Client: The target is a DUF7344 domain-containing protein, with this sequence: MTQPTQDGTRPYLGKEHLTESEYHGVLAAERRRITLRILAELTETVELNDLATIVSKREDKGVDPEHIALTLHHTHLPKMSDIGVINYDPDTTRVELHP

The starting design is a 93-residue minibinder: NNFLKKSELKILEDLFKIYWEKVKEQTKELMKRQGIPISLLEKVKKRVYEKAEEVLKKDPEILEKAKSKEGYANFEDIADEILISVILEFKNQ

Here is the predicted structure of the unmutated complex.
């Protein structure tokens, strides 16, 4: 345990400061953590339904991609965008990590 | 336990009032996009509350913890999952 856990396990590096409270709030939902990890692996914007399919497979809990897409669209992506960790355009449904 | 205590029900009612006011307009937009008549908003609200009670009676300490800001965020995430589940129920009717 030589690294503080907040710097070695954070889903994204260096774009904006997150308070400890904001960081814990964003990471409280497993789906948001998985989504950030997937977006960090991608180099381009991704469409909501494609993202939901990847999240469904990564979660591996049998949750229908449609259910995941609705939760991403209406709760998770807006919350993540509001704190500046991603860019989400709800009209085009394109998602990317915040530069 | 099959039931929430009266004190726990009071906490749930107070939390849900705050929650619902926060998500009400967003829920209307979600219903519109899913083809659910807005006239059903009160039925959706009632169903969300009923499911929240069902879920939280199995883990009522979530309600007590939700009095803090950090604990409320956990309650809110649970309520959001319930809301989406309810929307899908109404979509499929």
């Amino acid at each position: 345990m030589t690294q503080p856990t907040q710097d070695g396990t954070r889903p994204y590096l260096g774009k904006e400061h997150l308070t400890e409270s904001e960081y814990h709030g964003v990471l409280a939902a497993e789906r948001r953590r998985i989504t950030l990890r997937i977006l960090a692996e991608l180099t381009e914007t991704v469409e909501l339904n494609d993202l939901a399919t990847i999240v469904s497979k990564r979660e591996d809990k049998g949750v229908d991609p449609e259910h995941i897409a609705l939760t991403l669209h209406h709760t998770h992506l807006p919350k993540m965008s509001d704190i500046g960790v991603i860019n989400y355009d709800p009209d085009t449904t394109r998602v990317e990590l915040h530069p | 336990n099959n039931f929430l205590k009266k004190s726990e029900l009071k906490i749930l009612e107070d939390l849900f009032k705050i929650y619902w006011e926060k998500v009400k307009e967003q829920t209307k937009e979600l219903m519109k996009r899913q083809g659910i008549p807005i006239s059903l908003l009160e039925k959706v609200k009632k169903r969300v509350y009923e499911k929240a009670e069902e879920v939280l009676k199995k883990d009522p300490e979530i309600l007590e913890k939700a009095k803090s800001k950090e604990g409320y965020a956990n309650f809110e995430d649970i309520a959001d999952e319930i809301l989406i589940s309810v929307i899908l129920e109404f979509k499929n009717q």

Where does it sit?

Consultant: On a mostly helical surface. The target offers positive charge at Arg31, Arg32 and Lys79, and a packing surface around His67, Leu70, Thr71 and His74. The binder meets it with its first and fourth helices. All structures and outcomes here are computed predictions, judged at the interface, and none is measured.

Client: What does D77H+E81Q do to the binder?

Consultant: In its fourth helix, Asp77 forms salt bridges with the target's Arg32 and Lys79, while Glu81 pairs with Arg31 and hydrogen-bonds to His67. The variant ranks worse. It has no reliable placement, probably because two negative charges facing a positive patch are gone.

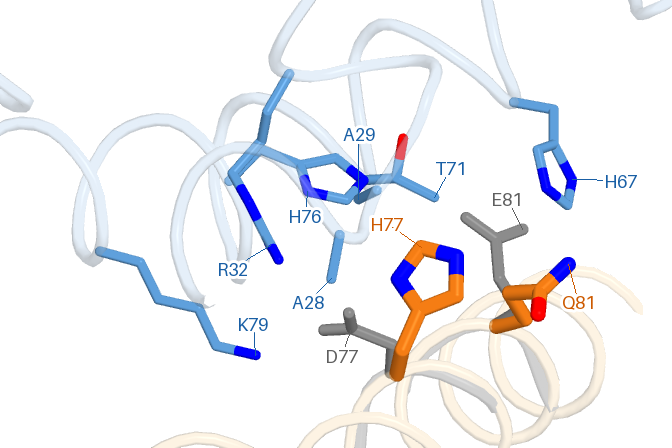
D77H+E81Q near target Arg32, His67 and Lys79, with old side chains gray, new ones orange and target residues blue. The close-ups each come from a single predicted structure, whose polar contacts are dashed; the text goes by what most predictions agree on, which may be fewer bonds.

Client: And R33P+Q34F+E76L+K91R?

Consultant: Arg33 hydrogen-bonds to the target's His73, Gln34 rests on Leu70, and Glu76 and Lys91 pair with Lys79 and Glu66. Predicted affinity falls. The docking becomes uncertain; proline may disturb the first helix, and leucine cannot make a salt bridge.

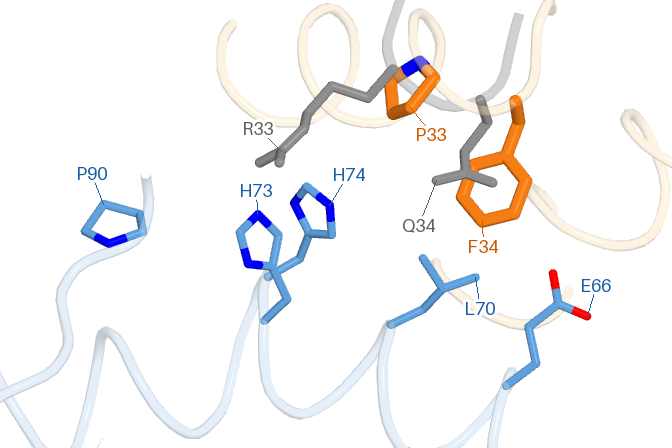
R33P and Q34F near target Leu70, His73 and His74.

Client: What about F3E+Q26K?

Consultant: Phe3, in a loop, has no lasting target contact. Gln26, in the first helix, lies against the target's His74 and hydrogen-bonds to its backbone. This variant ranks better and becomes the best design so far. The binder shifts, but Lys26 makes the same contacts and Glu3 makes none, so the gain has no clear explanation.

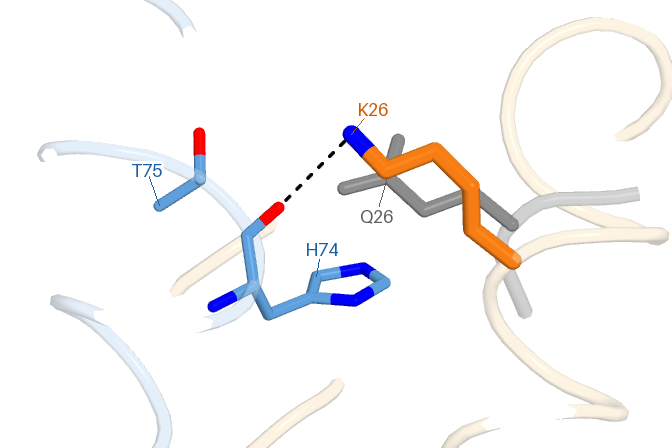
Q26K beside target His74 and Thr75.

Client: Building on that, K69R+D77S+S85F+K91I?

Consultant: Lys69 pairs with the target's Glu22, Asp77 with Arg32 and Lys79, and Lys91 with Glu66; Ser85 grazes His67. Predicted affinity falls sharply. No dependable complex emerges, plausibly because serine and isoleucine cannot replace the charged partners.

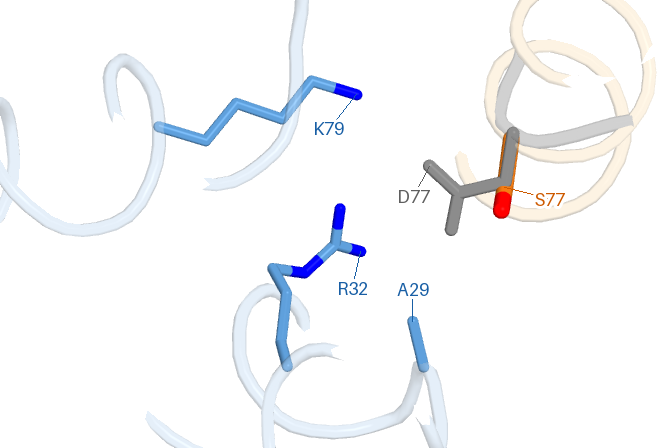
D77S near target Ala29, Arg32 and Lys79.

Client: How about T27Q+E70D+E81Q+L88Y?

Consultant: Thr27 and Glu70 only brush the target's His74 and Ser21. Glu81 holds Arg31 and His67, and Leu88 sits against Glu66, His67 and Leu70. The variant ranks far worse. Its position is unresolved; losing Glu81's charge and crowding the surface with tyrosine are both possible causes.

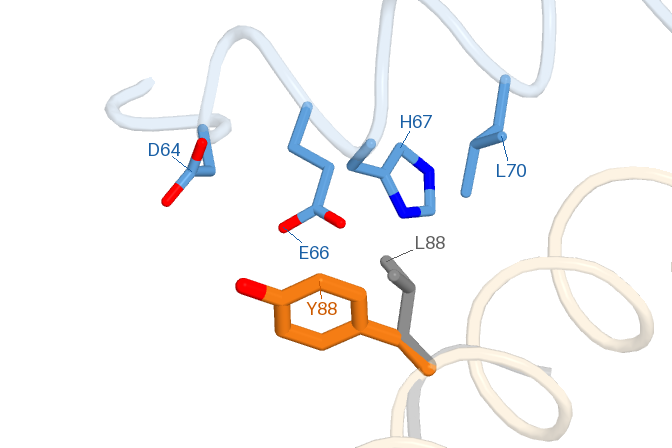
L88Y near target Glu66, His67 and Leu70.

Client: And I11L+V23H+K58N+D80G?

Consultant: Of these, only Asp80 engages the target, packing against Thr75 and pairing with Lys79. Predicted affinity rises greatly, and all four changes carry forward. The binder repositions: Gly80 just reaches Thr75, His23 brushes His74, and Leu11 and Asn58 make no lasting contact. Binder Tyr19 gains a hydrogen bond to His74 and Glu76 packs against Lys79, while Leu30 leaves His74. Removing the side chain at 80 may let the helix settle differently, though no change is isolated.

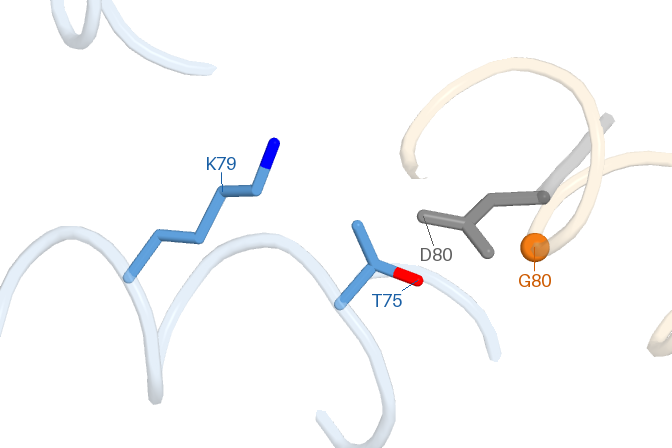
D80G beside target Thr75 and Lys79.

Client: What happens with K26P+A73E?

Consultant: Lys26 hydrogen-bonds to the backbone of the target's His74, and Ala73's backbone bonds to Lys79. The pair is expected to enhance affinity, making this the best design so far. Pro26 only skims His74, but binder His23 now packs against it. Glu73 keeps the backbone bond, and its negative charge may suit the nearby lysine.

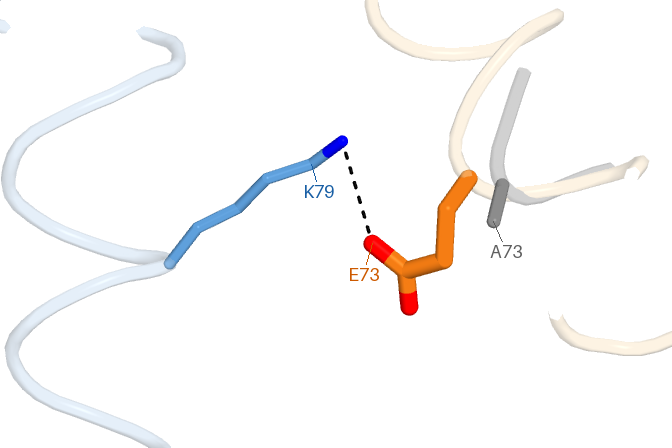
A73E beside target Lys79.

Client: And D77K+E81D?

Consultant: Asp77 rests on the target's Ala28 and bridges Arg32 and Lys79; Glu81 holds Arg31 and His67. By the model, this variant is much less likely to bind. It finds no settled position. Lysine probably repels the positive patch, and aspartate may be too short at 81.

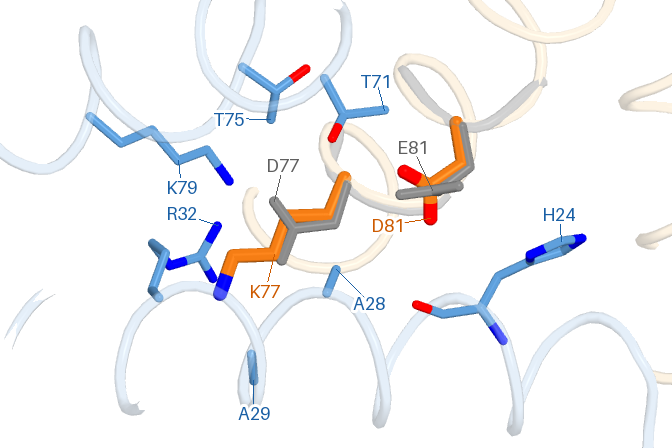
D77K+E81D near target Ala28, Arg32 and Lys79.

Client: What of E73R+E76D+L83N+L88S?

Consultant: Glu73 and Glu76 both engage the target's Lys79. Leu83 covers His74, and Leu88 covers His67 and Leu70. The result ranks far worse. With no trustworthy structure, I can only infer that small polar residues replace the leucines poorly and that arginine is unwelcome near Lys79.

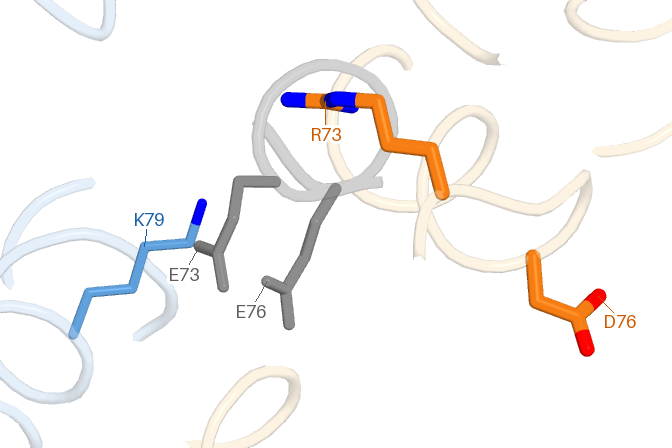
E73R and E76D beside target Lys79.

Client: And E76Q+L88K?

Consultant: Glu76 packs and pairs with the target's Lys79, and Leu88 lies on His67 and Leu70. Predicted affinity falls steeply. Gln76 still packs, but has a hydrogen bond in place of the salt bridge. Lys88 bonds to His67 and gives up the packing. Binder Lys22 gains a salt bridge to Asp82, while His23 loses a hydrogen bond to His74. The new polar contacts apparently cannot make up for the losses.

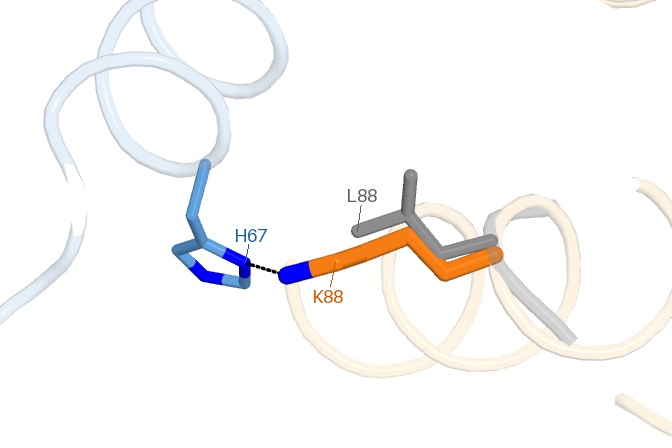
L88K beside target His67.

Client: How does L41I+D59N+E73A+G80D fare?

Consultant: Leu41 is away from the interface, and Asp59, in a loop, sits near the like charge of the target's Glu22. Glu73's backbone bonds to Lys79, and Gly80 grazes Thr75. The variant ranks far worse. Yet Asn59 bonds to Thr19 and packs there and on Ser21, Asp80 bonds to Thr75, and Ile84 gains His74. However, Ala73 hardly reaches Lys79, and His23 and Glu76 lose their packing. Undoing the earlier changes at 73 and 80 may unseat the binder.

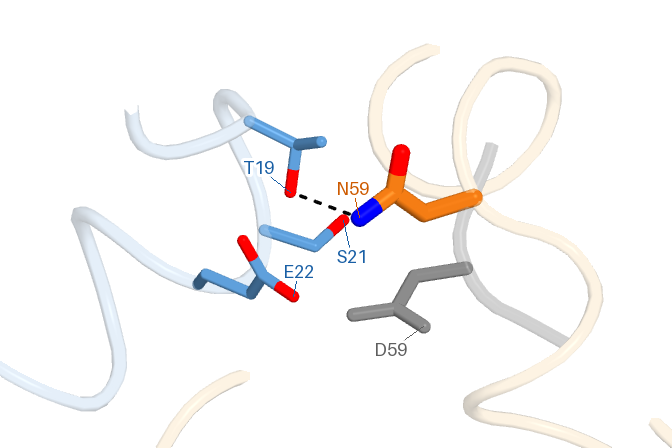
D59N near target Thr19, Ser21 and Glu22.

Client: What about V55A+L56A?

Consultant: In the second helix, Val55 packs against the target's Ser21 and Leu56 brushes it. Predicted affinity is essentially unchanged, and the best design so far stays. Neither alanine keeps a contact, suggesting that these side chains contribute little.

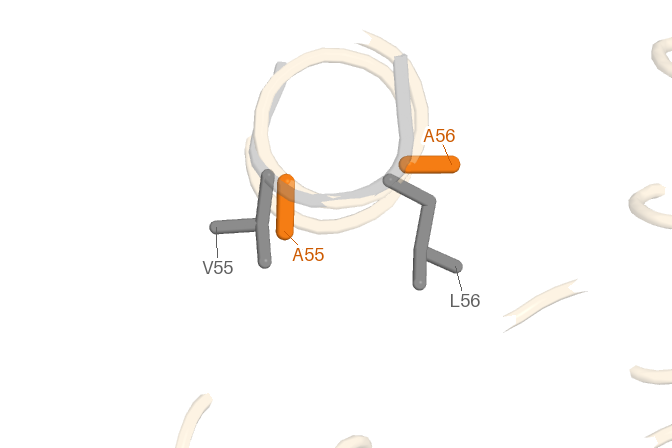
V55A+L56A, with no target residue close enough to draw.

Client: And H23V+N58K?

Consultant: His23 packs against and hydrogen-bonds to the target's His74, while Asn58 skims Thr19. Restoring the starting residues is expected to reduce affinity. Val23 packs but lacks the bond, and Lys58 makes no lasting contact. Binder Thr27 and Ile84 pick up His74, while Gln34 leaves Leu70. Histidine's ring, able both to pack and to bond, may be the better fit, though 58 changes too.

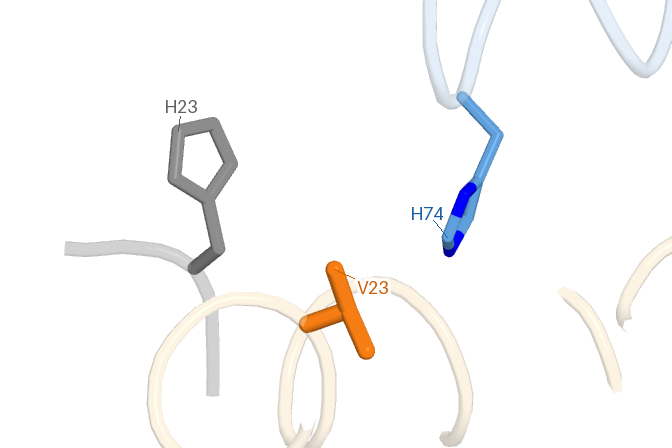
H23V beside target His74.

Client: What does D77Y+E81H+I84Y+K91V do?

Consultant: Asp77, Glu81 and Lys91 all form salt bridges, and Ile84 nestles against the target's His67, Leu70 and Thr71. The model makes binding far less likely. It cannot place the binder with confidence, probably because those charges vanish and bulky rings crowd the helix face.

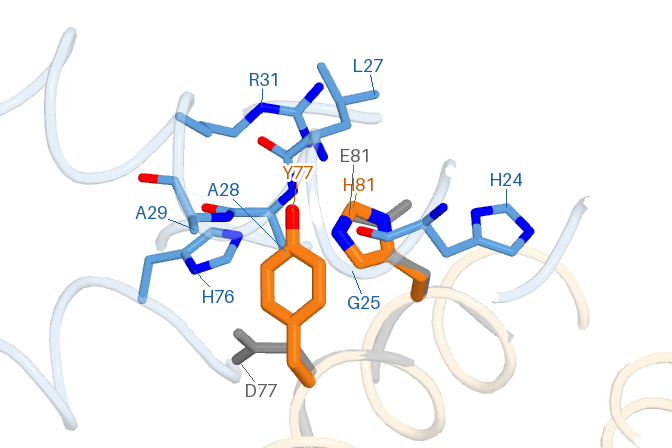
D77Y and E81H near target Ala28, Arg31 and His76.

Client: And Q34F+D59N?

Consultant: Gln34 lies on the target's Leu70, and Asp59 is close to Glu22. This ranks worse. Phe34 still packs against Leu70, Asn59 bonds to and packs against Thr19, and binder Leu30 regains His74. These contacts look favorable and do not explain the decline.

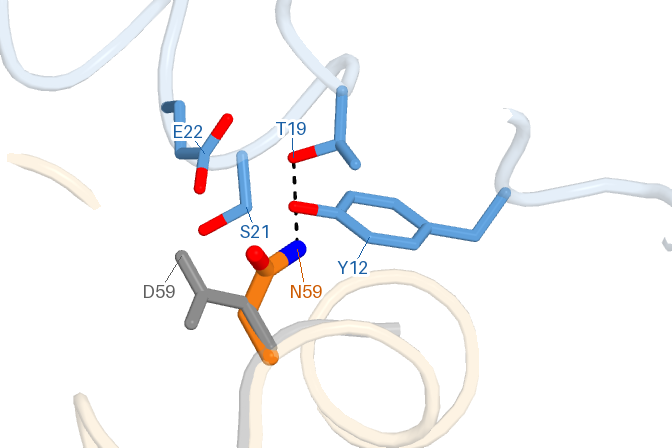
D59N near target Thr19, Ser21 and Glu22.

Client: How about Y19F+T27G+E76K+L83E?

Consultant: Tyr19 and Thr27 lightly touch the target's His74, Leu83 packs against it, and Glu76 pairs with Lys79. Predicted affinity drops a long way. No convincing arrangement appears. Lys76 would face another positive charge, and Glu83 puts a charge where a hydrophobic side chain sat.

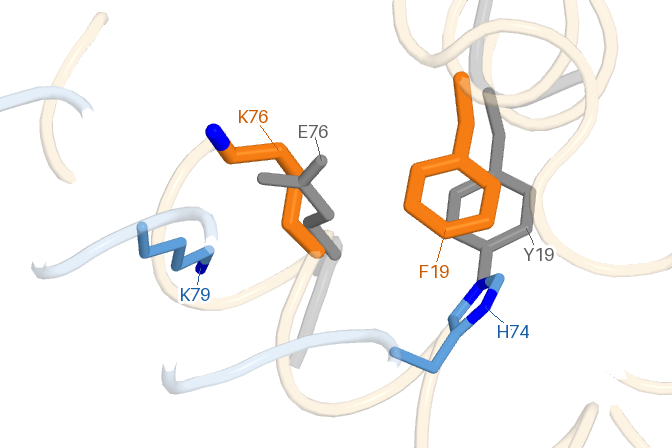
Y19F and E76K near target His74 and Lys79.

Client: And E76D+D77E?

Consultant: Both residues pair with the target's Lys79, and Asp77 also meets Arg32 and Ala28. The swap is expected to reduce affinity greatly. Asp76 keeps its salt bridge but stops packing. Glu77 pairs with Arg32, leaves Ala28 and merely packs against Lys79. Binder Glu73 loses its bond to Lys79, and Glu81 and Ile84 lose His67. Since charge is conserved, side-chain length seems to matter.

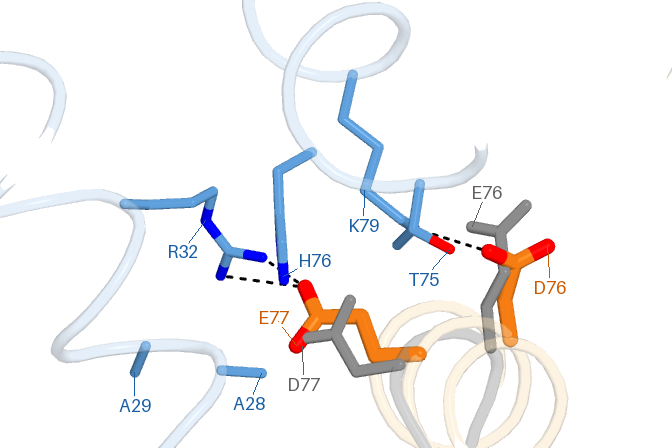
E76D+D77E near target Ala28, Arg32 and Lys79.

Client: What about E13K+H23Q+E29F+I78V?

Consultant: Glu13 and Glu29 have no lasting target contact. His23 packs and bonds with the target's His74, and Ile78 rests on Ser21. The variant ranks far worse. Gln23 keeps both interactions, Phe29 gains His73, and binder Leu30 and Ile84 add packing, while Val78 only grazes Ser21, His24 and Gly25. Looser packing at 78 may contribute, but the contacts hardly explain so large a fall.

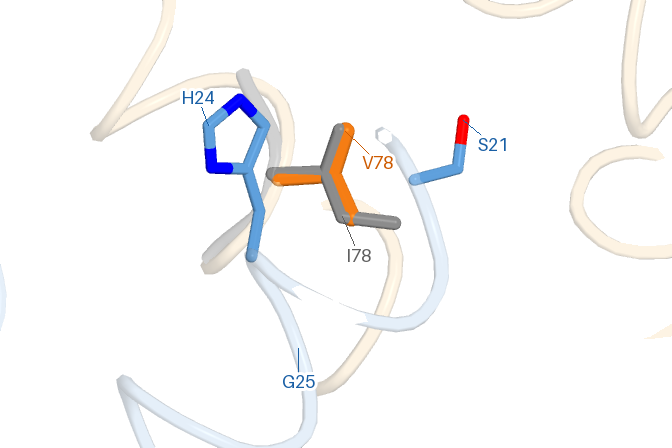
I78V near target Ser21, His24 and Gly25.

Client: Which design is best overall?

Consultant: The one reached with K26P+A73E. It carries F3E+I11L+V23H+Q26P+K58N+A73E+D80G, ranks far better than the start, and has a confidently predicted interface.

Its sequence is: NNELKKSELKLLEDLFKIYWEKHKEPTKELMKRQGIPISLLEKVKKRVYEKAEEVLKNDPEILEKAKSKEGYENFEDIAGEILISVILEFKNQ

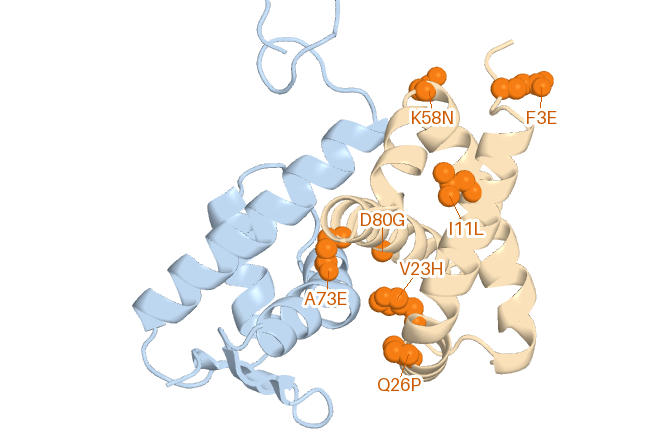
The final complex, with the target pale blue, the binder pale orange and side chains differing from the start as orange spheres.

Client: So what does this target want from a binder?

Consultant: The predictions favor a fourth helix that combines acidic and hydrophobic side chains. Glu76, Asp77 and Glu81 meet the target's Lys79, Arg32 and Arg31, apparently needing the right length as well as charge, and Lys91 pairs with Glu66. Leu83, Ile84 and Leu88 cover the target's His67, Leu70, Thr71 and His74. The favored design also has His23 against the target's His74, Glu73 near Lys79 and a side-chain-free Gly80, whereas positions 55 and 56 tolerate alanine.

The predictions argue against neutralizing, reversing or resizing the acids at 76, 77 and 81, and against polar or bulky replacements at 83, 84 and 88. Added contacts alone do not ensure a better rank. Because every variant combines changes, each preference at a single position remains an inference.